A helical surface that mixes leucine and alanine with charges of both signs poses a chemical problem: a partner must cover the nonpolar side chains without leaving the charged ones cut off from water and unpaired. Here the surface belongs to a CATRA-Associated Small Protein domain-containing protein from Frankia, possibly just one domain of it, and the partner is a nanobody. Nothing here is measured; every structure and outcome is a prediction.

Target sequence: MHFGGGMIDEQIREEALDVLHSALDWETTPGIWSRVSRTLQSLQLAVDAEDSGAVKELTRVLEDLRLDSGRGNDAGKDSGTKATGVVRERLTDTIHKLGK

Starting nanobody: QVQLVESGGGLVQAGDSLRLSCAASGRRVFLLITAWFRQAPGKEREFVAAITLIGGSTYYADSVRGRFTISKDNAKNTVNLRMNSLKSEDTAIYYCAADEEFDDDRYYYESAYAYWGQGTQVTVSS

Computed backbone of the complex, before any changes:
Amino acid sequence: MHFGGGMIDEQIREEALDVLHSALDWETTPGIWSRVSRTLQSLQLAVDAEDSGAVKELTRVLEDLRLDSGRGNDAGKDSGTKATGVVRERLTDTIHKLGK
Amino acid sequence: QVQLVESGGGLVQAGDSLRLSCAASGRRVFLLITAWFRQAPGKEREFVAAITLIGGSTYYADSVRGRFTISKDNAKNTVNLRMNSLKSEDTAIYYCAADEEFDDDRYYYESAYAYWGQGTQVTVSS
């Protein structure tokens, strides 16, 4: 049964948006942000392709990256920053692409 | 980091069908393409089939087109190769390979793939 309006499963969309909104507040290293940026590129492709399975898997990858960012801050609490530049732009673009 | 494990190989008769599975495990990584390669005795390893994990585009070597089907199962995080109408010349070790990047001019080369499984034997008796 097809739902009007969207081709991506609603629960999968909501879970992705939850993680993306939380990512606006992550503080982590340039290496992790680079991985996040690559993951967001793939996520945008998955949304364009209306591929719910890929969106779900890419959301899981983002959650894994969040967990790793916490571990990278042990020895230096000051080493993490919020997303800036291209990464922040990609993050907000992805939120808009999924949400509204 | 990333591990690929093939399963489903075995001994079958010509004309039979067989399904291979490639299970991927790894954190922090999304594999954008998964492929199957095979190596028959005394031959170089050759491309069999590939699938992109976004959009589901599939690619096949001419020797298997129409007989083999590659597909993905997102729930199990596996890529499967259904092999129908098997012939003795399909006898080979089948390897799963994957990469974070896809290039539609390079997907048939071994060098396009960073991650490799250990292989599973398929033997087709006549």

Numbering runs sequentially along each chain, not by an antibody scheme. Substitutions are always in the binder, and the target's residues are marked as such.

In the starting model, the CDR1 loop lays Arg27 and Arg28 against target Asp64 and Asp68, and Phe30 against target Glu57 and Leu58. Ile54 in CDR2 rests on target Ser42, Leu45 and Ala46. Glu100 and Glu101 in CDR3 pair with target arginines, and framework Lys72 with target Asp51. This design is the current lead until a variant surpasses it.

Problem. Does F30L confer improved predicted recognition of the target?

Solution. No, predicted recognition worsens sharply. Phe30 in CDR1 lies against target Glu57 and Leu58, whereas the leucine variant has no reliable placement. Leucine is also hydrophobic, so the ring's size or flat shape probably matters.

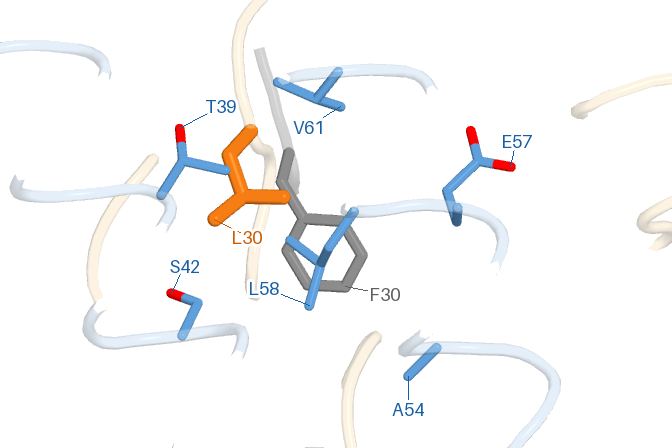
F30L near target Glu57 and Leu58, with the old side chain gray, the new one orange and target residues blue. Here and below, any dashes link polar atoms that lie close in one sampled model; the description keeps to bonds found in a majority of the models.

Problem. Evaluate G26L+I54T: is it predicted to be a better, worse or equivalent binder?

Solution. A much worse predicted binder. Gly26 in CDR1 has no lasting contact, while Ile54 covers target Ser42, Leu45 and Ala46. The variant cannot be docked with confidence. A hydroxyl may suit that largely nonpolar patch poorly, but losing glycine's flexibility could also contribute.

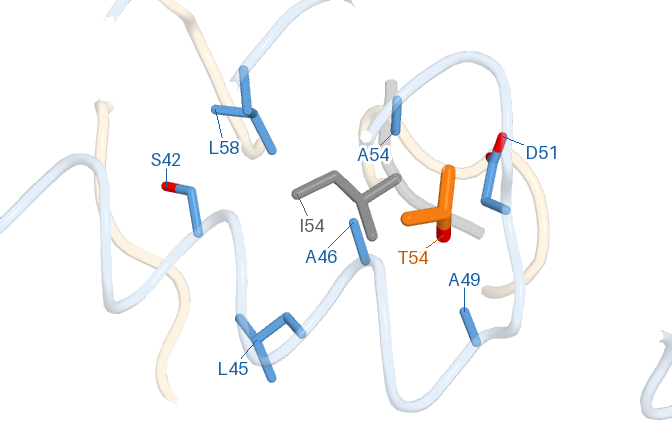
I54T beside target Ser42, Leu45 and Ala46.

Problem. Does L53Q improve modelled binding?

Solution. Yes, and this variant becomes the current lead. Leu53 in CDR2 only grazes target Asp51 and Ala54; glutamine grazes target Asp51 and Glu57, while binder Ile54 stops packing against target Ser42. An amide may suit this acidic edge better than hydrocarbon does, though no firm new contact explains the gain.

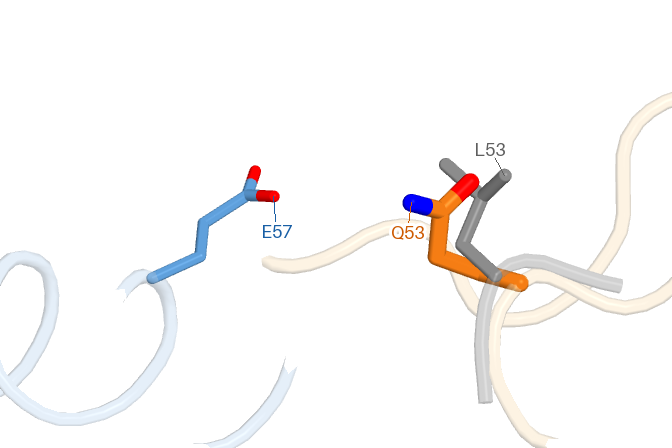
L53Q and target Glu57.

Problem. Is I54T+E100Q expected to out-bind the current lead?

Solution. No, it falls far short. In the lead, Ile54 sits on target Leu45, Ala46 and Ala54, and Glu100 forms a salt bridge with target Arg38. The variant's position is uncertain. It gives up both hydrocarbon and a complementary charge, and either loss could be responsible.

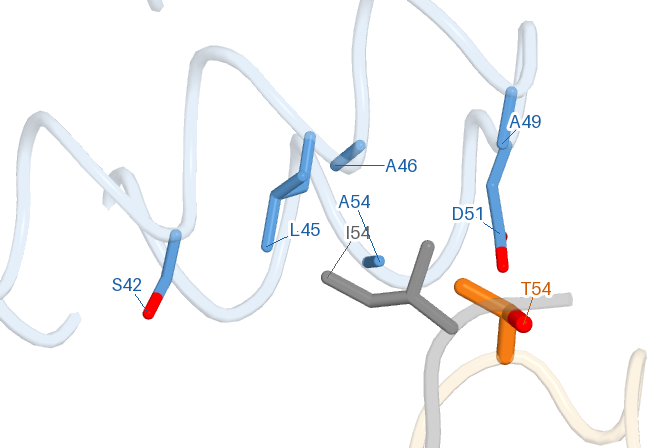
I54T overlaid on the earlier pose, near target Leu45, Ala46 and Ala54.

Problem. Determine whether I54D retains, exceeds or falls short of the lead's predicted binding.

Solution. It falls far short. Isoleucine's packing on target Leu45, Ala46 and Ala54 gives way to no dependable arrangement. This lone substitution suggests that the patch rejects a carboxylate, which would shed water with no positive partner to compensate.

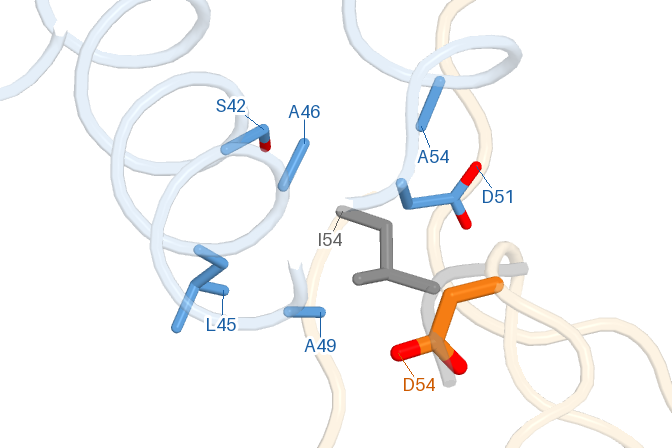
I54D overlaid on the earlier pose, near target Leu45, Ala46 and Asp51.

Problem. Does R28T+T34V confer improved recognition in the model?

Solution. Yes, modelled recognition improves, and both substitutions join Gln53 in the current lead. Thr28 keeps Arg28's packing on target Asp64 and Leu65 but loses its backbone hydrogen bond to target Arg35 and its salt bridge to target Asp68. Binder Arg27 takes over that bridge, and Ile54 shifts from target Ala54 to Ser42. Position 34 in CDR1 has no stable target contact before or after, so any effect is probably indirect. Neither substitution can be credited alone.

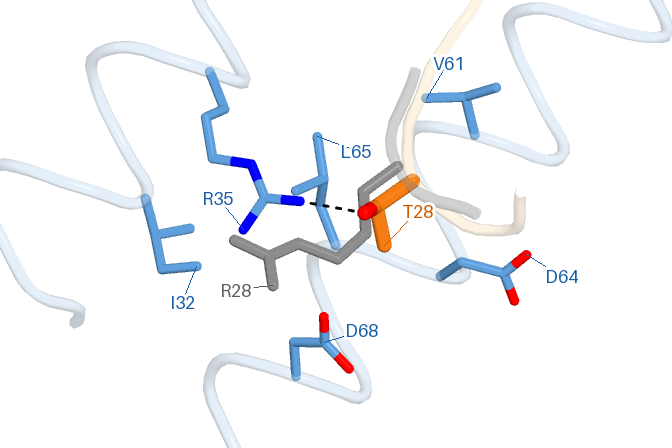
R28T among target Arg35, Asp64, Leu65 and Asp68.

Problem. Evaluate G55D+E101K: better, worse or equivalent in predicted binding?

Solution. Worse. Gly55 in CDR2 makes a backbone hydrogen bond to target Asp51, and Glu101 a salt bridge to target Arg38. Neither replacement holds a contact. Each brings a charge matching that of the former partner, so repulsion is plausible at both positions.

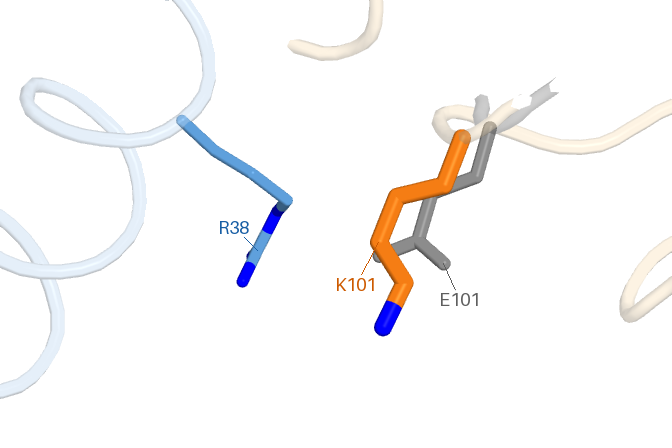
E101K and target Arg38.

Problem. Does G26R+F30Q improve predicted binding?

Solution. No, it makes predicted binding far worse. Gly26 only brushes target Arg60, while Phe30 packs against target Glu57 and Leu58. No convincing complex emerges for the variant. Losing the ring could suffice, as F30L suggests, although an arginine near target Arg60 may also be unwelcome.

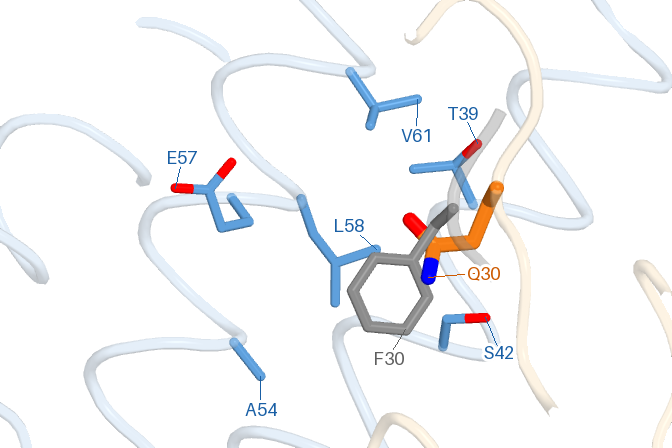
F30Q near target Glu57, Leu58 and Val61.

Problem. Can I54L+E101Y out-bind the current lead in the model?

Solution. No, it falls well behind. The lead has Ile54 on target Ser42, Leu45 and Ala46 and Glu101 paired with target Arg38; the variant lacks a trustworthy pose. Leucine branches farther from the backbone and may fit differently, while tyrosine cannot form the salt bridge. Their effects cannot be separated.

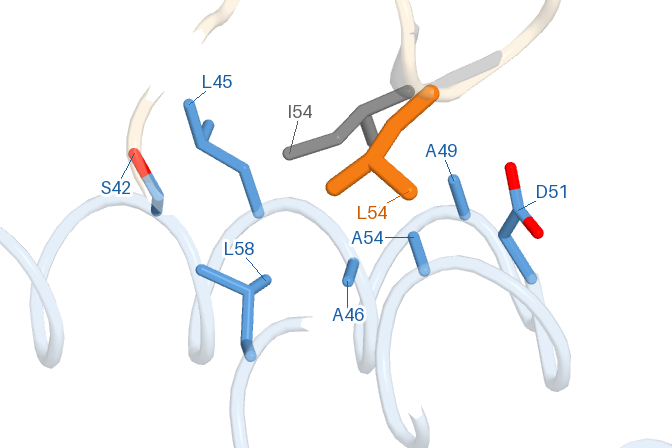
I54L overlaid on the earlier pose, near target Ser42, Leu45 and Ala46.

Problem. Determine whether V29I retains, exceeds or falls short of the lead's computed binding.

Solution. It falls short by a wide margin. Val29 in CDR1 makes only glancing contact with target Val61, yet one added carbon leaves the docking unresolved. The contacts do not explain this; perhaps the extra bulk disturbs the loop that presents Phe30.

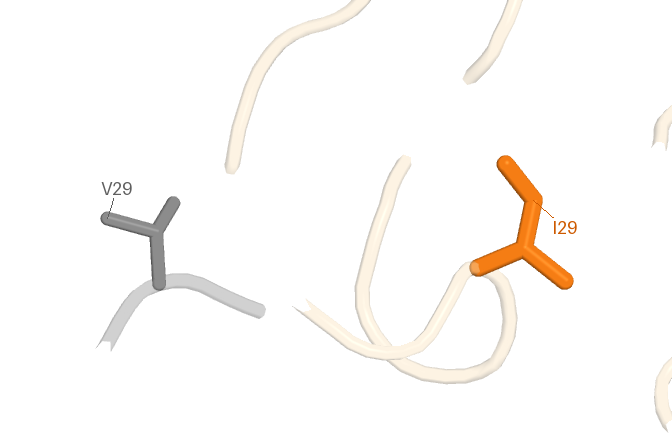
V29I overlaid on the earlier pose, with no target residue close enough to draw.

Problem. Does T28D+I54T confer improved predicted recognition?

Solution. No, predicted recognition deteriorates greatly. Thr28 rests on target Asp64 and Leu65, and Ile54 on target Ser42, Leu45 and Ala46; the variant finds no secure placement. Asp28 would approach another carboxylate. Thr54 again accompanies a large loss, but never appears alone, so its share is unknown.

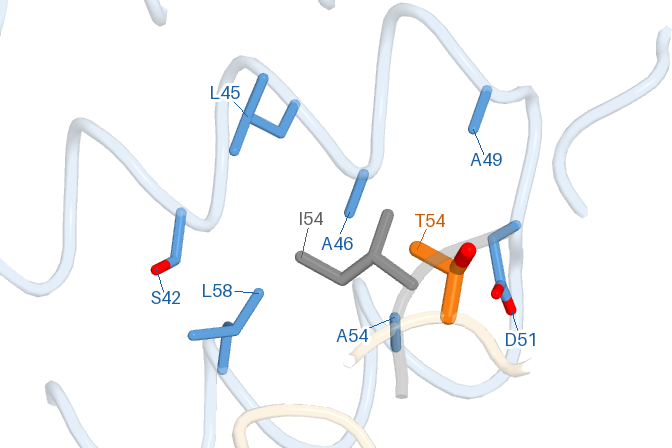
I54T overlaid on the earlier pose, near target Ser42, Leu45 and Ala46.

Problem. Evaluate T28Y+E100Q: a better, worse or equivalent binder in the model?

Solution. A far worse modelled binder. In the lead, Thr28 packs against target Asp64 and Leu65, and Glu100 against target Arg38. The variant's orientation is undetermined. A rigid ring may not fit where threonine and flexible arginine do, and glutamine removes a charge beside target Arg38.

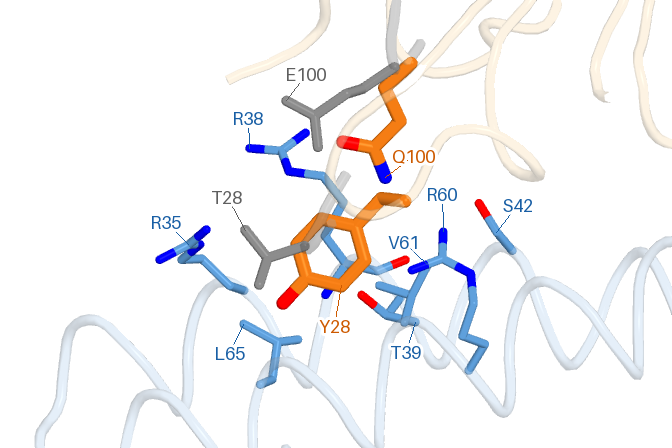
T28Y+E100Q overlaid on the earlier pose, near target Arg35, Arg38 and Leu65.

Problem. Does G26I+R27G improve computed binding?

Solution. No, computed binding is much worse. Arg27, although close to target Arg71, lies along target Asp64, pairs with target Asp68 and makes a backbone hydrogen bond to target Arg60. Gly27 merely skims target Asp64, and Ile26 loses glycine's faint contact with target Arg60. Phe30 gains packing on target Val61, apparently too little to compensate. Losing arginine is a likely cause, though it is not isolated.

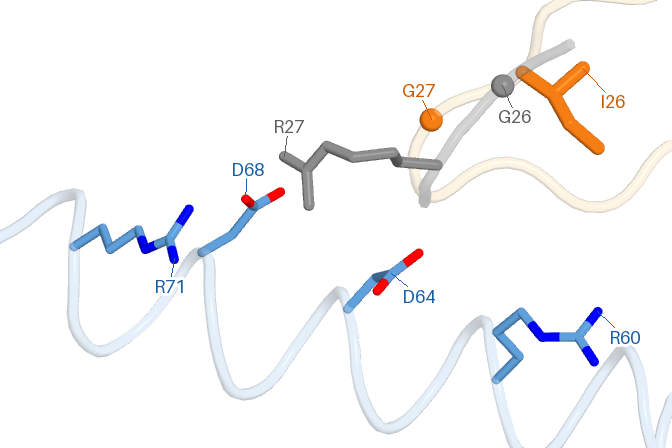
G26I+R27G near target Arg60, Asp64, Asp68 and Arg71.

Problem. Is F30I predicted to out-bind the current lead?

Solution. No, it trails badly. With the ring gone from target Glu57 and Leu58, the model cannot settle on a complex. Leucine and isoleucine have now each lost as single substitutions, suggesting that this position needs a broad aromatic face.

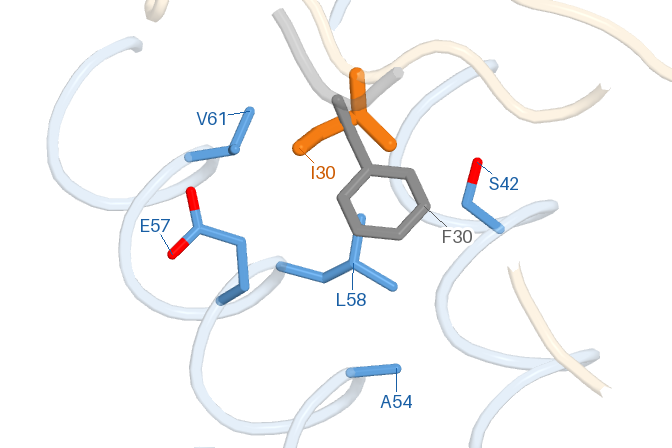
F30I near target Glu57, Leu58 and Val61.

Problem. Determine whether L32F+E101F retains, exceeds or falls short of the lead's predicted binding.

Solution. It falls far short. Leu32 in CDR1 lightly meets target Ser42, and Glu101 pairs with target Arg38; the variant has no well-defined binding mode. Phe32 might crowd the helix, and Phe101 forfeits the charge pair. Either could account for the loss.

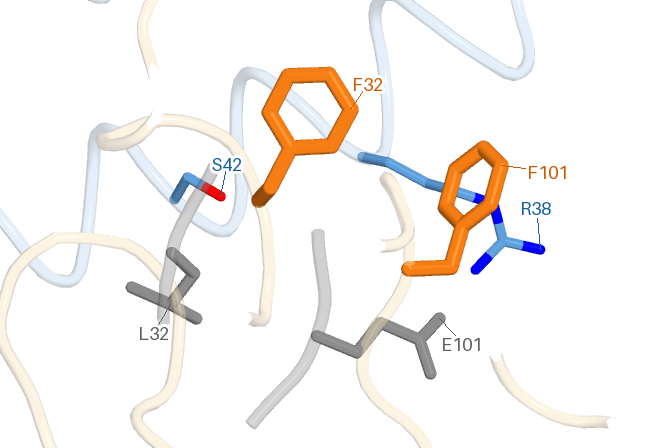
L32F+E101F near target Arg38 and Ser42.

Problem. Does R27H+G55K confer improved modelled recognition?

Solution. No, modelled recognition worsens greatly. His27 keeps none of arginine's contacts with target Arg60, Asp64 and Asp68, plausibly because it is shorter and mostly neutral. Lys55 loses the backbone hydrogen bond to target Asp51, and Ile54 stops packing on target Ser42. Both charges at position 55 lose that bond, hinting that glycine's backbone freedom matters, though each comes with a second substitution.

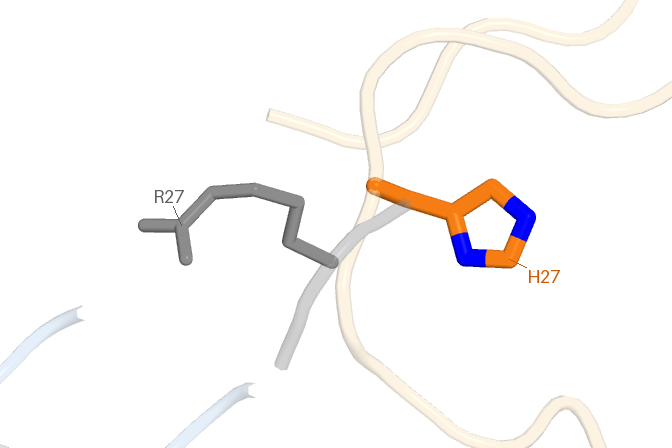
R27H with the old binder overlaid on the new pose and no target residue close enough to draw.

Problem. Evaluate T52I+I54V: is it predicted to be better, worse or equivalent?

Solution. A better predicted binder, which becomes the current lead. Val54 keeps isoleucine's packing on target Leu45 and Ala46 but not on target Ser42, and binder Leu32 now reaches target Leu45. Position 52 in CDR2 has no persistent target contact before or after. Valine preserves isoleucine's nonpolar, beta-branched character and may let the loops settle differently, but the gain belongs to the pair.

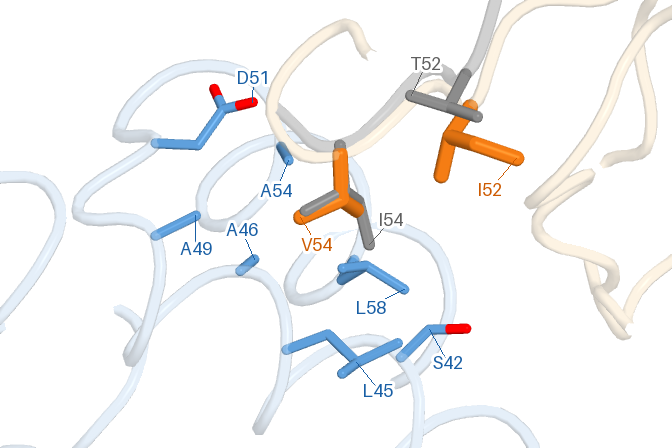
T52I+I54V near target Ser42, Leu45 and Ala46.

Problem. Does T28K+F30V improve predicted binding?

Solution. No, it makes predicted binding much worse. In this lead, Thr28 hydrogen-bonds to target Arg35 through both backbone and side chain while packing on target Asp64 and Leu65. Phe30 covers target Ser42, Glu57 and Leu58. The variant cannot be placed reliably. Losing the ring may be enough, and lysine also removes threonine's hydroxyl.

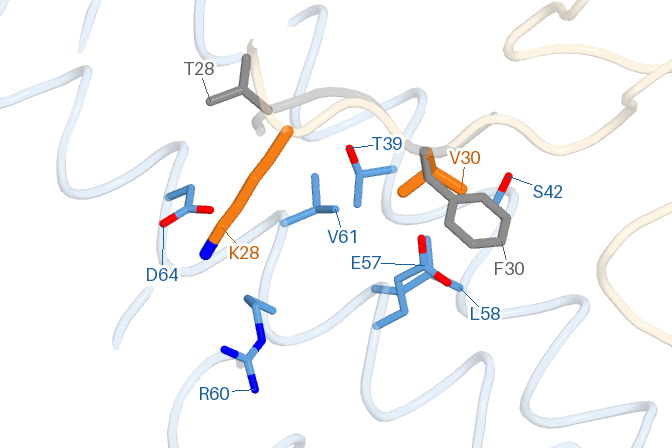
T28K+F30V overlaid on the earlier pose, near target Glu57, Leu58 and Asp64.

Problem. Can T28I out-bind the current lead in the model?

Solution. No, it falls far short. Ile28 still packs on target Asp64, but threonine's hydrogen bonds to target Arg35 and contact with target Leu65 disappear, as does the bridge from binder Arg27 to target Asp68. Both side chains are beta-branched, so the missing hydroxyl or added bulk probably displaces the loop.

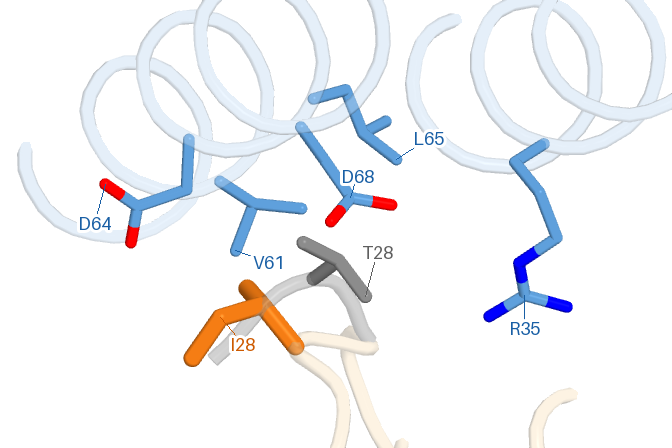
T28I among target Arg35, Asp64, Leu65 and Asp68.

The best design overall carries R28T+T34V+T52I+L53Q+I54V. It is predicted to bind far better than the starting nanobody, and its interface is modelled with confidence.

Final nanobody: QVQLVESGGGLVQAGDSLRLSCAASGRTVFLLIVAWFRQAPGKEREFVAAIIQVGGSTYYADSVRGRFTISKDNAKNTVNLRMNSLKSEDTAIYYCAADEEFDDDRYYYESAYAYWGQGTQVTVSS

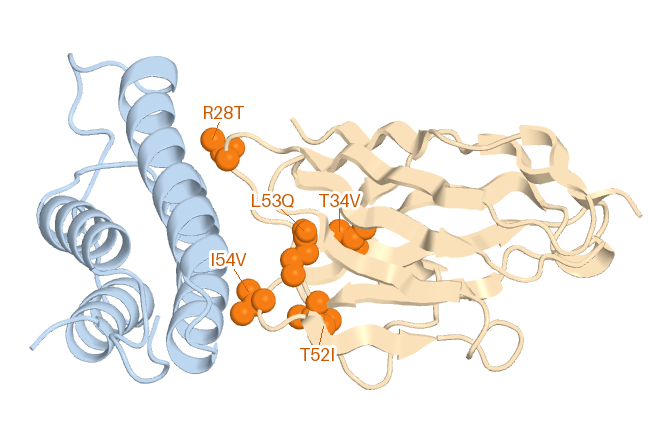
The final complex, with the target pale blue, the binder pale orange and side chains that differ from the start as orange spheres.

The predictions favor a binder with closely fitted nonpolar contacts bordered by complementary charges. They favor an aromatic ring at position 30 over target Ser42, Glu57 and Leu58, and a compact, beta-branched hydrophobe at 54 over target Leu45 and Ala46, with Leu32 alongside. At 28, small, polar threonine serves both target Arg35 and the surface of target Asp64 and Leu65.

Around these, the favored design pairs Arg27 with target Asp68, Glu100 with target Arg38, and Lys72 with target Glu57, while the Gly55 backbone bonds to target Asp51. Glutamine is preferred to leucine at 53. Val34 and Ile52 accompany gains without demonstrated roles of their own.

The clearest things to avoid, each shown by a single substitution, are leucine or isoleucine at 30, aspartate at 54, and isoleucine at 28 or 29. On the weaker evidence of paired substitutions, the predictions also disfavor threonine or leucine at 54, replacing Gly26 or Gly55, and removing the charges at 27, 100 or 101.